Side-chain replacements in a minibinder against G/U mismatch-specific DNA glycosylase

Target, G/U mismatch-specific DNA glycosylase: MDQQTEITEQPSGLAEILAPGLSVVFCGLNPALTAHRDGHNFSNRSNRFWRVLHLAGFTPRLLRAEEEREMLDFGLGLTSAVSHPTKSANELTKQDYITAAPVLEEKIRRLAPGNLAFLGKAAYAAISLRPQIEWGRQPDAFAGADVWVLPNPSGLNRAFDLARLTEHYREMKLAVDGSTVADG

Starting binder, 65 residues: MTRIEYYRKQIEFLREQEKLAERKRANPGATEEERRKYDENFQRIRDARRVYEAHLKAAEEEARQ

A model of the two together, with the target as the first chain:
Amino acid sequence: MDQQTEITEQPSGLAEILAPGLSVVFCGLNPALTAHRDGHNFSNRSNRFWRVLHLAGFTPRLLRAEEEREMLDFGLGLTSAVSHPTKSANELTKQDYITAAPVLEEKIRRLAPGNLAFLGKAAYAAISLRPQIEWGRQPDAFAGADVWVLPNPSGLNRAFDLARLTEHYREMKLAVDGSTVADG
Amino acid sequence: MTRIEYYRKQIEFLREQEKLAERKRANPGATEEERRKYDENFQRIRDARRVYEAHLKAAEEEARQ
């Protein structure tokens, strides 16, 4: 079984959505893969990120890409595993993720979110030195944050229809909402 | 895997990548644009390795208490 192609469109650079103490920071692959020329994350029409956040209960309504900074009002943020742009996800290598990981680690340690969610397996597989990653909560923290690996919300990810995608994101949402009670 | 073991493995990987990047940087057949990209890649690898080494040192200090 070869590695799933975690491809998104090839947009230009974009801003991160971060603040201290967020409940969840979502971590895409890199800016060029998560942005389009209008400068907003997940703005291409085939990406299901905003819809799945709403359906899973992370946001109380469907956010438009131009409203992306409202994520902060709901305790949510967005960053990328790799800071330099590429034309496609297939150009990203294990080295790319590993060389970028210290920047991500410093950022997460400083901002101290409760949870860090990688969108797809590729970045965390490289960073964790584990080529076989299960979906969901991971056993080890990253820079003090609990780690989740969720399916890539790209419409190109045919392994997950919207319902299955939503199930994984909802599982995380429920765990995050009840973390102090459920985890005890 | 302990944090110390983790940082050591990442440093080992980056040292190997650093050797490969140095060879590409030294290749006399590269165009000027390719050389710029190779130099940037080499510096990125070296910078990342140094950060991991700092993290390793900190983790080792914490383990000694």

The site includes helical target residues Lys94, Gln95, Ile98, Thr99, Ala101, Pro102, Glu105, Glu106, Arg109, Ile127 and Ser128, along with loop residues Leu129, Asp140 and Phe142. All structures and binding effects here are computed, and none has been measured. Each step alters the parent sequence, meaning the best binder so far. The first parent is the starting binder, which cannot be placed on the target with confidence.

Step 1. Here is what Tyr6Arg does to this binder: it raises predicted affinity. With tyrosine at this position in helix 1, there is no dependable binding mode. Arginine forms a salt bridge with the target's Glu105, and pairing its long, positively charged side chain with that carboxylate plausibly gives the helix an anchor. Arg6 is carried forward.

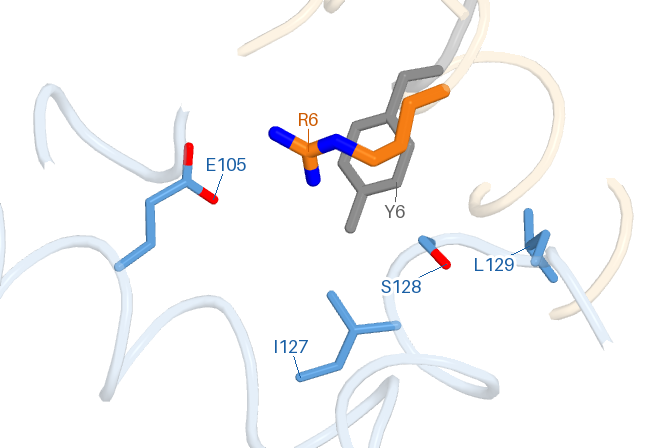
Tyr6Arg near Glu105, Ile127 and Leu129, with the old side chain in gray, the new one in orange and target residues in blue. Here and below, any dashes link polar atoms that lie close in one sampled model; only those that persist from model to model count as bonds in the text.

Step 2. Gln10Asn in the binder's first helix is predicted to strengthen binding. Glutamine rests against target residues Ile98 and Leu129 and hydrogen bonds to the backbone of Ile127. Asparagine, one methylene shorter, keeps only the Ile98 contact. Losing contacts does not explain a gain, although a smaller side chain may let the helix settle more comfortably. Asn10 joins the parent sequence.

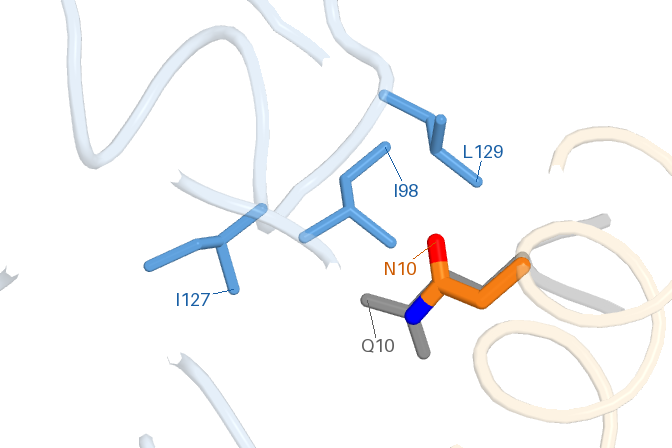
Gln10Asn with target residues Ile98, Ile127 and Leu129.

Step 3. The Met1His/Arg3Tyr/Arg6Ile/Asn41Thr variant is set against the parent sequence, and its predicted binding is far inferior. In the opening loop, Met1 grazes the target's Ser128 and Asp140, while histidine makes no lasting contact. In helix 1, Tyr3 removes a positive charge near the target's Arg109 and hydrogen bonds to the backbone of target Ala141. Ile6, however, trades the Glu105 salt bridge for packing on Leu129, and the binder's Tyr7 also leaves Glu105. In helix 2, Thr41 only brushes the target's Gln95, to which asparagine hydrogen bonds. Losing hold of Glu105 is a likely cause, but the four effects cannot be separated. The variant is dropped.

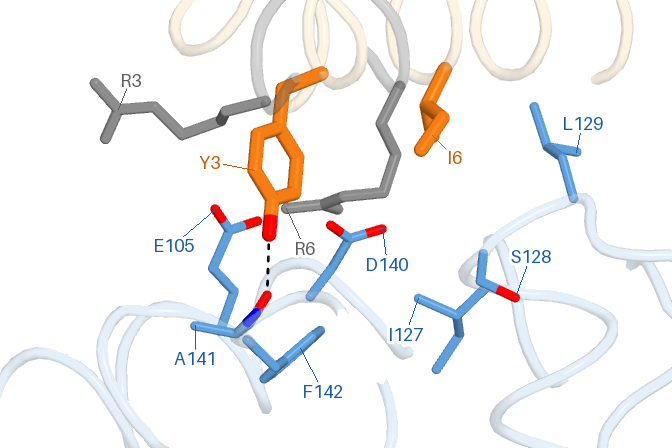
Arg6Ile and Arg3Tyr with target residues including Glu105, Leu129 and Ala141.

Step 4. Phe13Leu lowers predicted affinity sharply. The helix 1 phenylalanine lies across target residues Lys94, Gln95 and Ile98, and with leucine the complex no longer has a reliable arrangement. Both side chains are hydrophobic, so this patch seems to need the broad, flat face of a ring. The parent keeps Phe13.

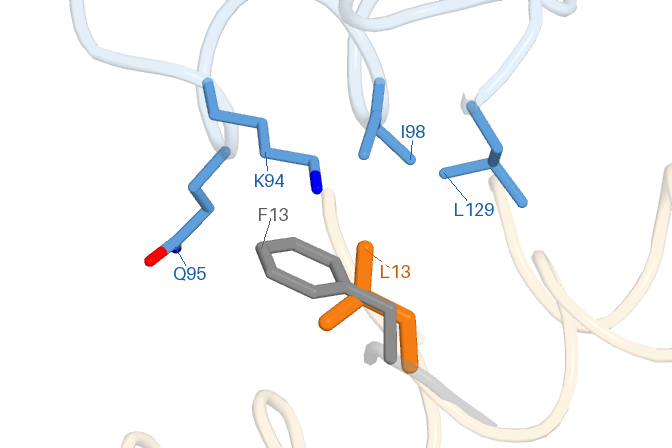
Phe13Leu with target residues Lys94, Gln95, Ile98 and Leu129.

Step 5. Asn41Asp in helix 2 weakens modelled binding. Asparagine hydrogen bonds to the target's Gln95, whereas aspartate finds no stable partner. The two are similar in shape, but aspartate cannot donate a side-chain hydrogen bond and carries a charge that is costly to shield from water. Either difference could matter. Asn41 stays.

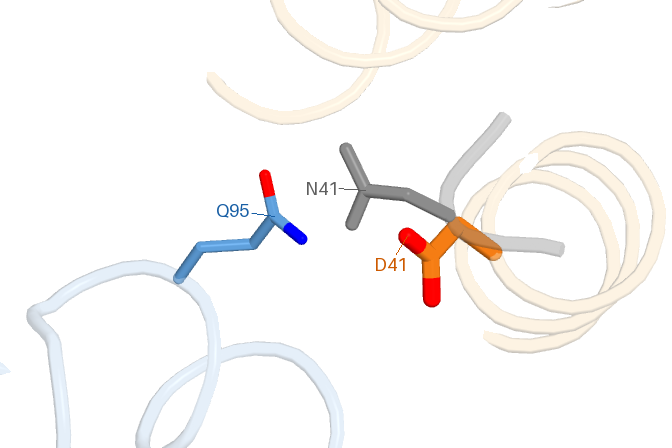
Asn41Asp beside the target's Gln95.

Step 6. Compared with the parent sequence, the Arg6His variant is computed to bind far less well. Histidine packs against the target's Ile127, and the salt bridge to Glu105 is gone. It is shorter than arginine and mostly uncharged at neutral pH. This single replacement supports the inference that position 6 needs reach and positive charge, so Arg6 is retained.

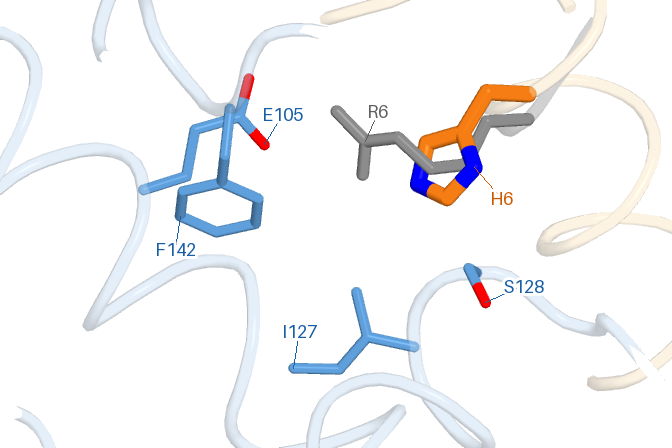
Arg6His with target residues Glu105, Ile127, Ser128 and Phe142.

Step 7. Ala48Ile brings a large fall in predicted affinity. The alanine in helix 2 sits against the target's Thr99, and with isoleucine the binder cannot be positioned reliably. The helix probably approaches so closely here that a methyl group fits and a larger, branched side chain does not. Ala48 stays.

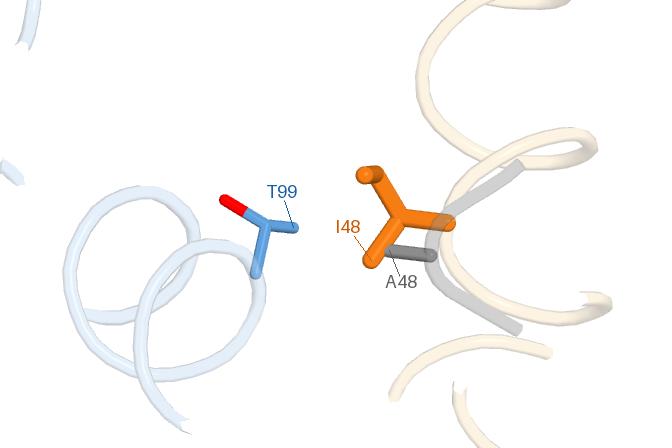
Ala48Ile beside the target's Thr99.

Step 8. His55Phe, farther along helix 2, is expected to strengthen binding. Histidine touches the target's Pro102, and phenylalanine keeps that contact while extending to Glu105. A nonpolar ring is a reasonable match for the proline ring and the methylene groups of glutamate, and it gives up water more readily than histidine does. Phe55 is carried forward.

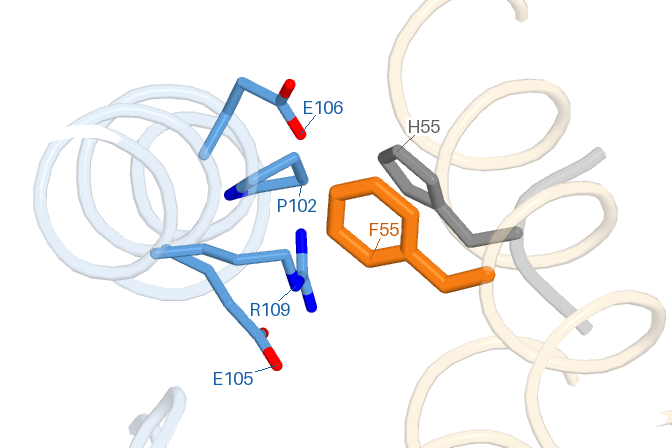
His55Phe with target residues Pro102, Glu105, Glu106 and Arg109.

Step 9. The Phe13Tyr/Ala21Thr/Val51Ala/Tyr52Phe variant is set against the parent sequence, and its predicted binding is superior. In helix 1, Tyr13 preserves the ring's packing on target residues Lys94, Gln95 and Ile98 and adds a hydrogen bond to the Gln95 backbone. Position 21 has no regular target contact before or after. In helix 2, Ala51 touches the target's Pro102 as valine does. Phe52 also stays on Pro102 but gives up tyrosine's packing on Ile98 and its hydrogen bond to that residue's backbone.

Elsewhere in the binder, Gln17 gains a hydrogen bond to Gln95 and Ala48 reaches Pro102. The helices may be seated more snugly, but no one replacement can take the credit. All four enter the parent sequence.

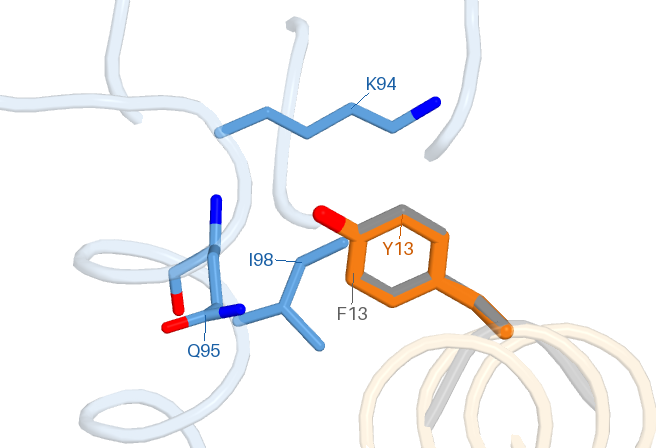
Phe13Tyr with target residues Lys94, Gln95 and Ile98.

Step 10. Glu22Ala leaves predicted affinity about the same. Neither side chain at this helix 1 position makes sustained contact with the target, which is consistent with the charge being dispensable. The parent is unchanged.

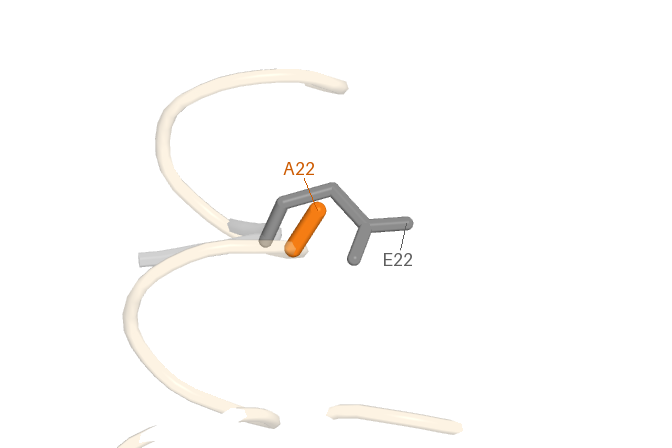
Glu22Ala, with no target residue near enough to be drawn.

Step 11. Arg6Ser/Asn10Asp/Arg44Leu/Phe52Glu in the binder greatly weakens computed binding. In the parent, Arg6 pairs with the target's Glu105 and also leans on Phe142, Asn10 touches Ile98, Arg44 in helix 2 skims Thr99, and Phe52 covers Pro102. The variant has no trustworthy placement. Serine cannot form the salt bridge, and two carboxylates arrive at positions that face nonpolar target residues. Any of these changes could contribute, and none is kept.

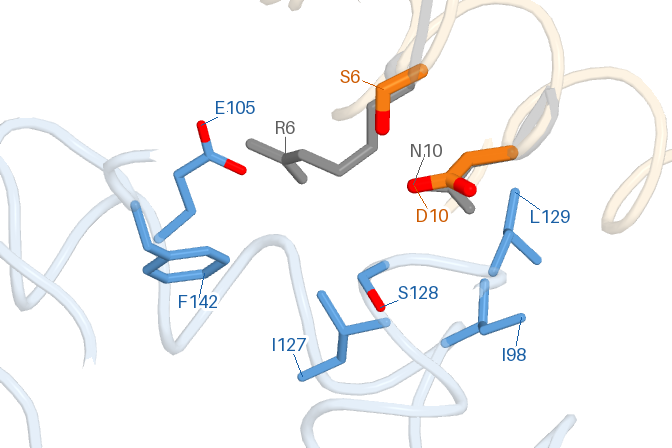
Asn10Asp and Arg6Ser, with the variant laid onto the parent's pose near target residues Ile98, Glu105 and Phe142.

Step 12. Against the parent sequence, the Arg6Leu/Tyr7Phe/Arg44Gln/Ala48Tyr variant is far inferior in predicted binding. Its position on the target is uncertain, so new contacts cannot be assigned. Leu6 removes the charge that pairs with the target's Glu105, and Phe7 lacks the hydroxyl of Tyr7, which hydrogen bonds to and packs against the same glutamate. Gln44 replaces a residue that has only a marginal contact with Thr99. Tyr48 puts a large ring where alanine fits against Thr99 and Pro102. Steps 6 and 7 make positions 6 and 48 plausible culprits, without settling their shares. The variant is discarded.

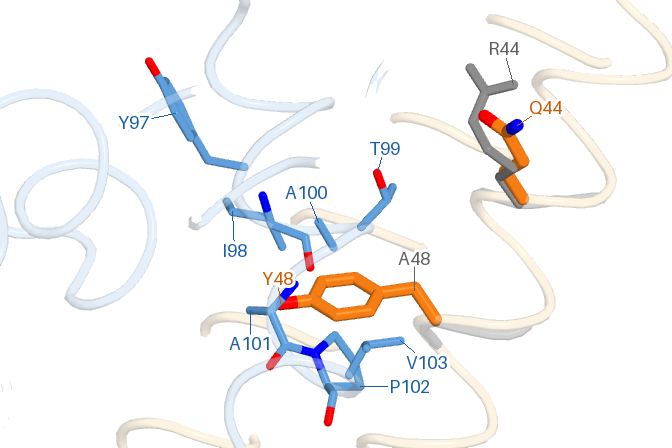
Ala48Tyr and Arg44Gln, with the variant laid onto the parent's pose near target residues Ile98, Thr99 and Pro102.

Step 13. Arg8Lys keeps modelled affinity essentially unchanged. Although position 8 is next to Tyr7 in helix 1, neither arginine nor lysine engages the target consistently, and the positive charge is conserved. The parent keeps Arg8.

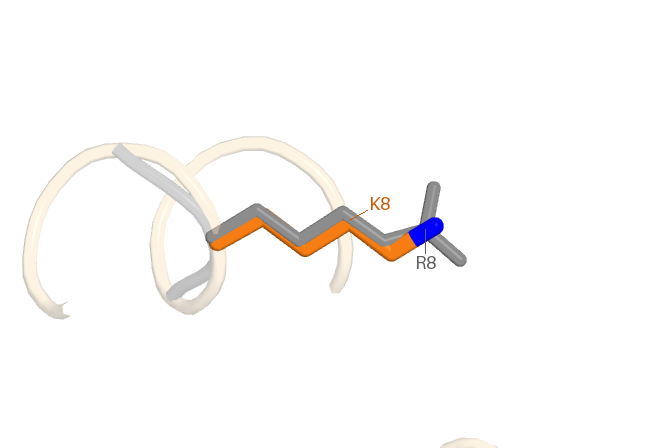
Arg8Lys, with no target residue within drawing distance.

Step 14. Asn10Pro in the binder leaves predicted binding roughly as it is. The contact at position 10 moves from the target's Ile98 to Leu129. The binder's Ala48 loses touch with Pro102, and its Arg3 comes near the like-charged Arg109. Proline usually disturbs a helix, so this tolerance is surprising, but it suggests that compactness matters more here than the amide group. With no gain, Asn10 stays.

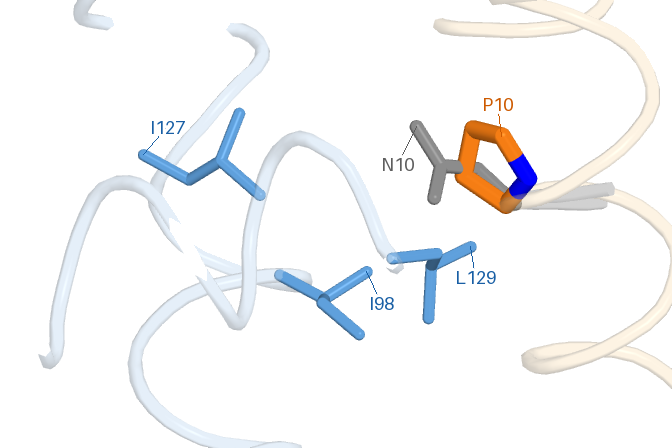
Asn10Pro with target residues Ile98, Ile127 and Leu129.

Step 15. The Phe55Ile variant is set against the parent sequence, and the two are nearly indistinguishable in predicted binding. Phenylalanine in this parent covers target residues Pro102, Glu105 and Glu106. Isoleucine retains the first two, while the binder's Arg44 settles onto Thr99 and its Phe52 reaches Ala101. Taken with step 8, this suggests that position 55 benefits from nonpolar bulk, aromatic or otherwise. Phe55 is retained.

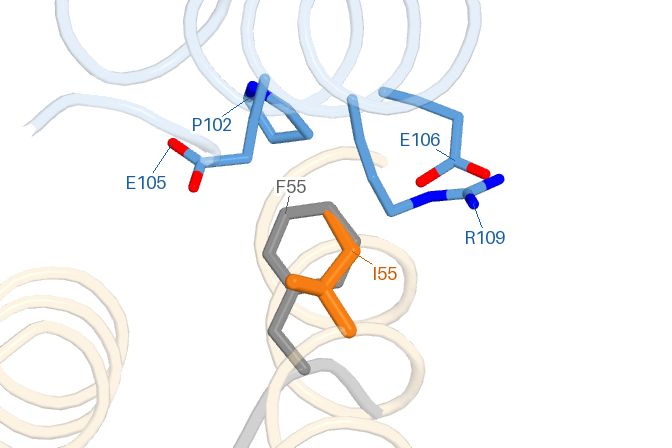
Phe55Ile with target residues Pro102, Glu105, Glu106 and Arg109.

Step 16. Asn10Trp/Leu14Gly/Gln17Asn/Phe52Met lowers predicted affinity by a wide margin. In the parent, Asn10 and Leu14 both contact the target's Ile98, Gln17 hydrogen bonds to Gln95, and Phe52 lies on Pro102. No convincing binding mode emerges for the variant. Tryptophan adds considerable bulk, glycine removes a packing side chain and tends to loosen a helix, asparagine shortens the reach to Gln95, and methionine exchanges a rigid ring for a flexible chain. Their separate effects are unresolved, and the parent stands.

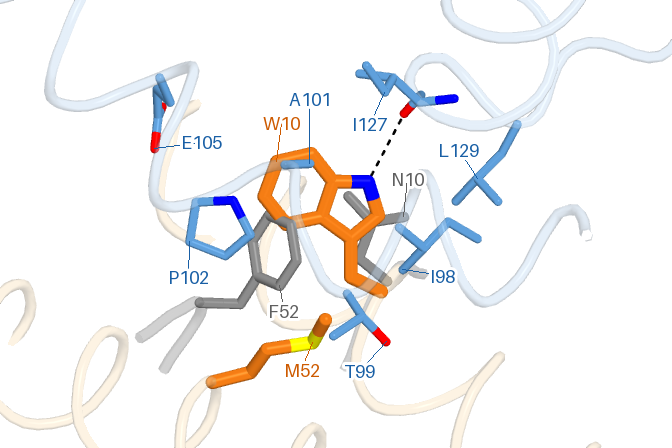
Asn10Trp and Phe52Met with target residues including Ile98, Pro102, Ile127 and Leu129.

Step 17. Gln17Ala in helix 1 has little effect on expected binding. Alanine packs against the target's Gln95 in place of glutamine's hydrogen bond, and the binder's Asn41 loses its own hydrogen bond to Gln95. Neither bond appears essential in this parent. The penalty in step 5 may therefore owe more to aspartate's charge than to the missing bond. Gln17 stays.

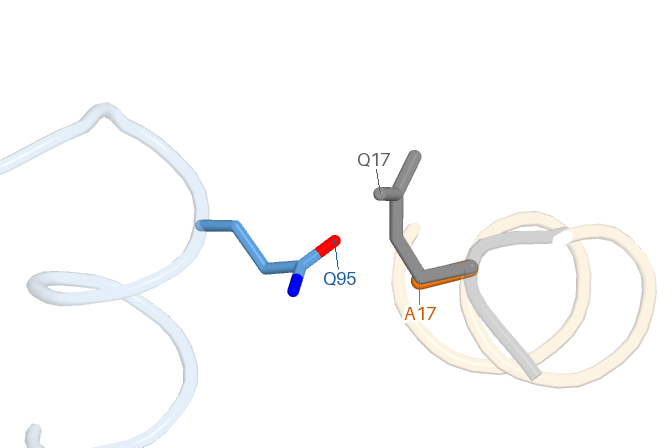
Gln17Ala beside the target's Gln95.

Step 18. The Asn10Trp variant is compared with the parent sequence, and its predicted binding is far inferior. Tryptophan leaves the target's Ile98, packs on Ile127, Leu129 and Phe142, and hydrogen bonds to the Ile127 backbone. Elsewhere, the binder's Phe52 gains Ala101, its Arg3 presses against the like-charged Arg109, and Arg6 loses the salt bridge to Glu105. The large ring probably shifts helix 1 away from that anchor, a loss its new contacts do not repay. This replacement could by itself account for much of the drop in step 16, and it is not kept.

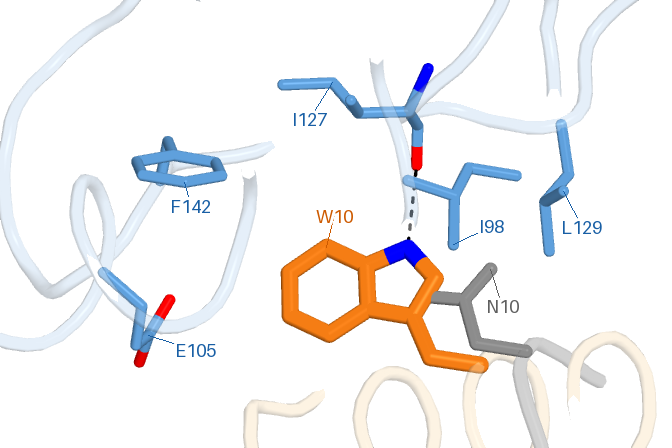
Asn10Trp with target residues Ile98, Glu105, Ile127, Leu129 and Phe142.

The best design overall comes from step 9 and carries Tyr6Arg/Gln10Asn/Phe13Tyr/Ala21Thr/Val51Ala/Tyr52Phe/His55Phe. It is predicted to bind far better than the starting binder, and its interface is modelled with confidence.

Final binder: MTRIERYRKNIEYLREQEKLTERKRANPGATEEERRKYDENFQRIRDARRAFEAFLKAAEEEARQ

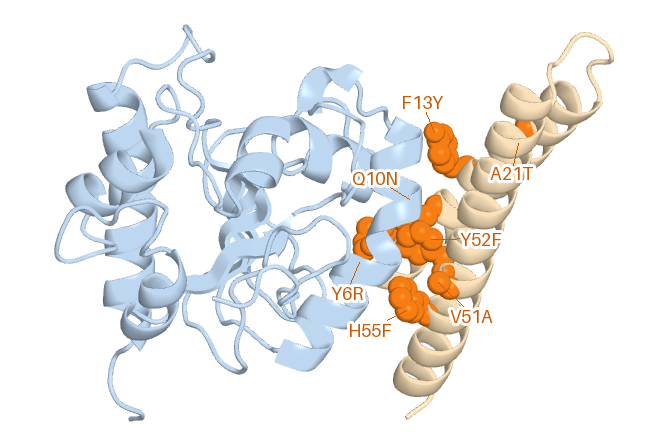
The whole final complex, with the target in pale blue, the binder in pale orange and side chains that differ from the start as orange spheres.

For this target, the predictions favor a long, positively charged side chain at binder position 6 that pairs with the target's Glu105, supported by a hydrogen bond from the binder's Tyr7. They also favor an aromatic ring at position 13, lying over target residues Lys94, Gln95 and Ile98, with Leu14 packing on Ile98 alongside. Position 10 does best with a compact residue such as asparagine or proline.

On helix 2, the favored arrangement has alanine at position 48 against the target's Thr99 and Pro102, and a sizeable nonpolar residue at position 55 over Pro102 and Glu105. The binder's Ala51 and Phe52 complete the cover on Pro102, though neither is tested alone. The hydrogen bonds from positions 17 and 41 to the target's Gln95 appear secondary, and positions 8 and 22 tolerate the replacements tried.

The predictions argue against removing the charge at position 6, adding bulk at 10 or 48, exchanging the ring at 13 for leucine, or placing aspartate at 41. Extra contacts are unlikely to help when they come at the expense of the salt bridge to the target's Glu105.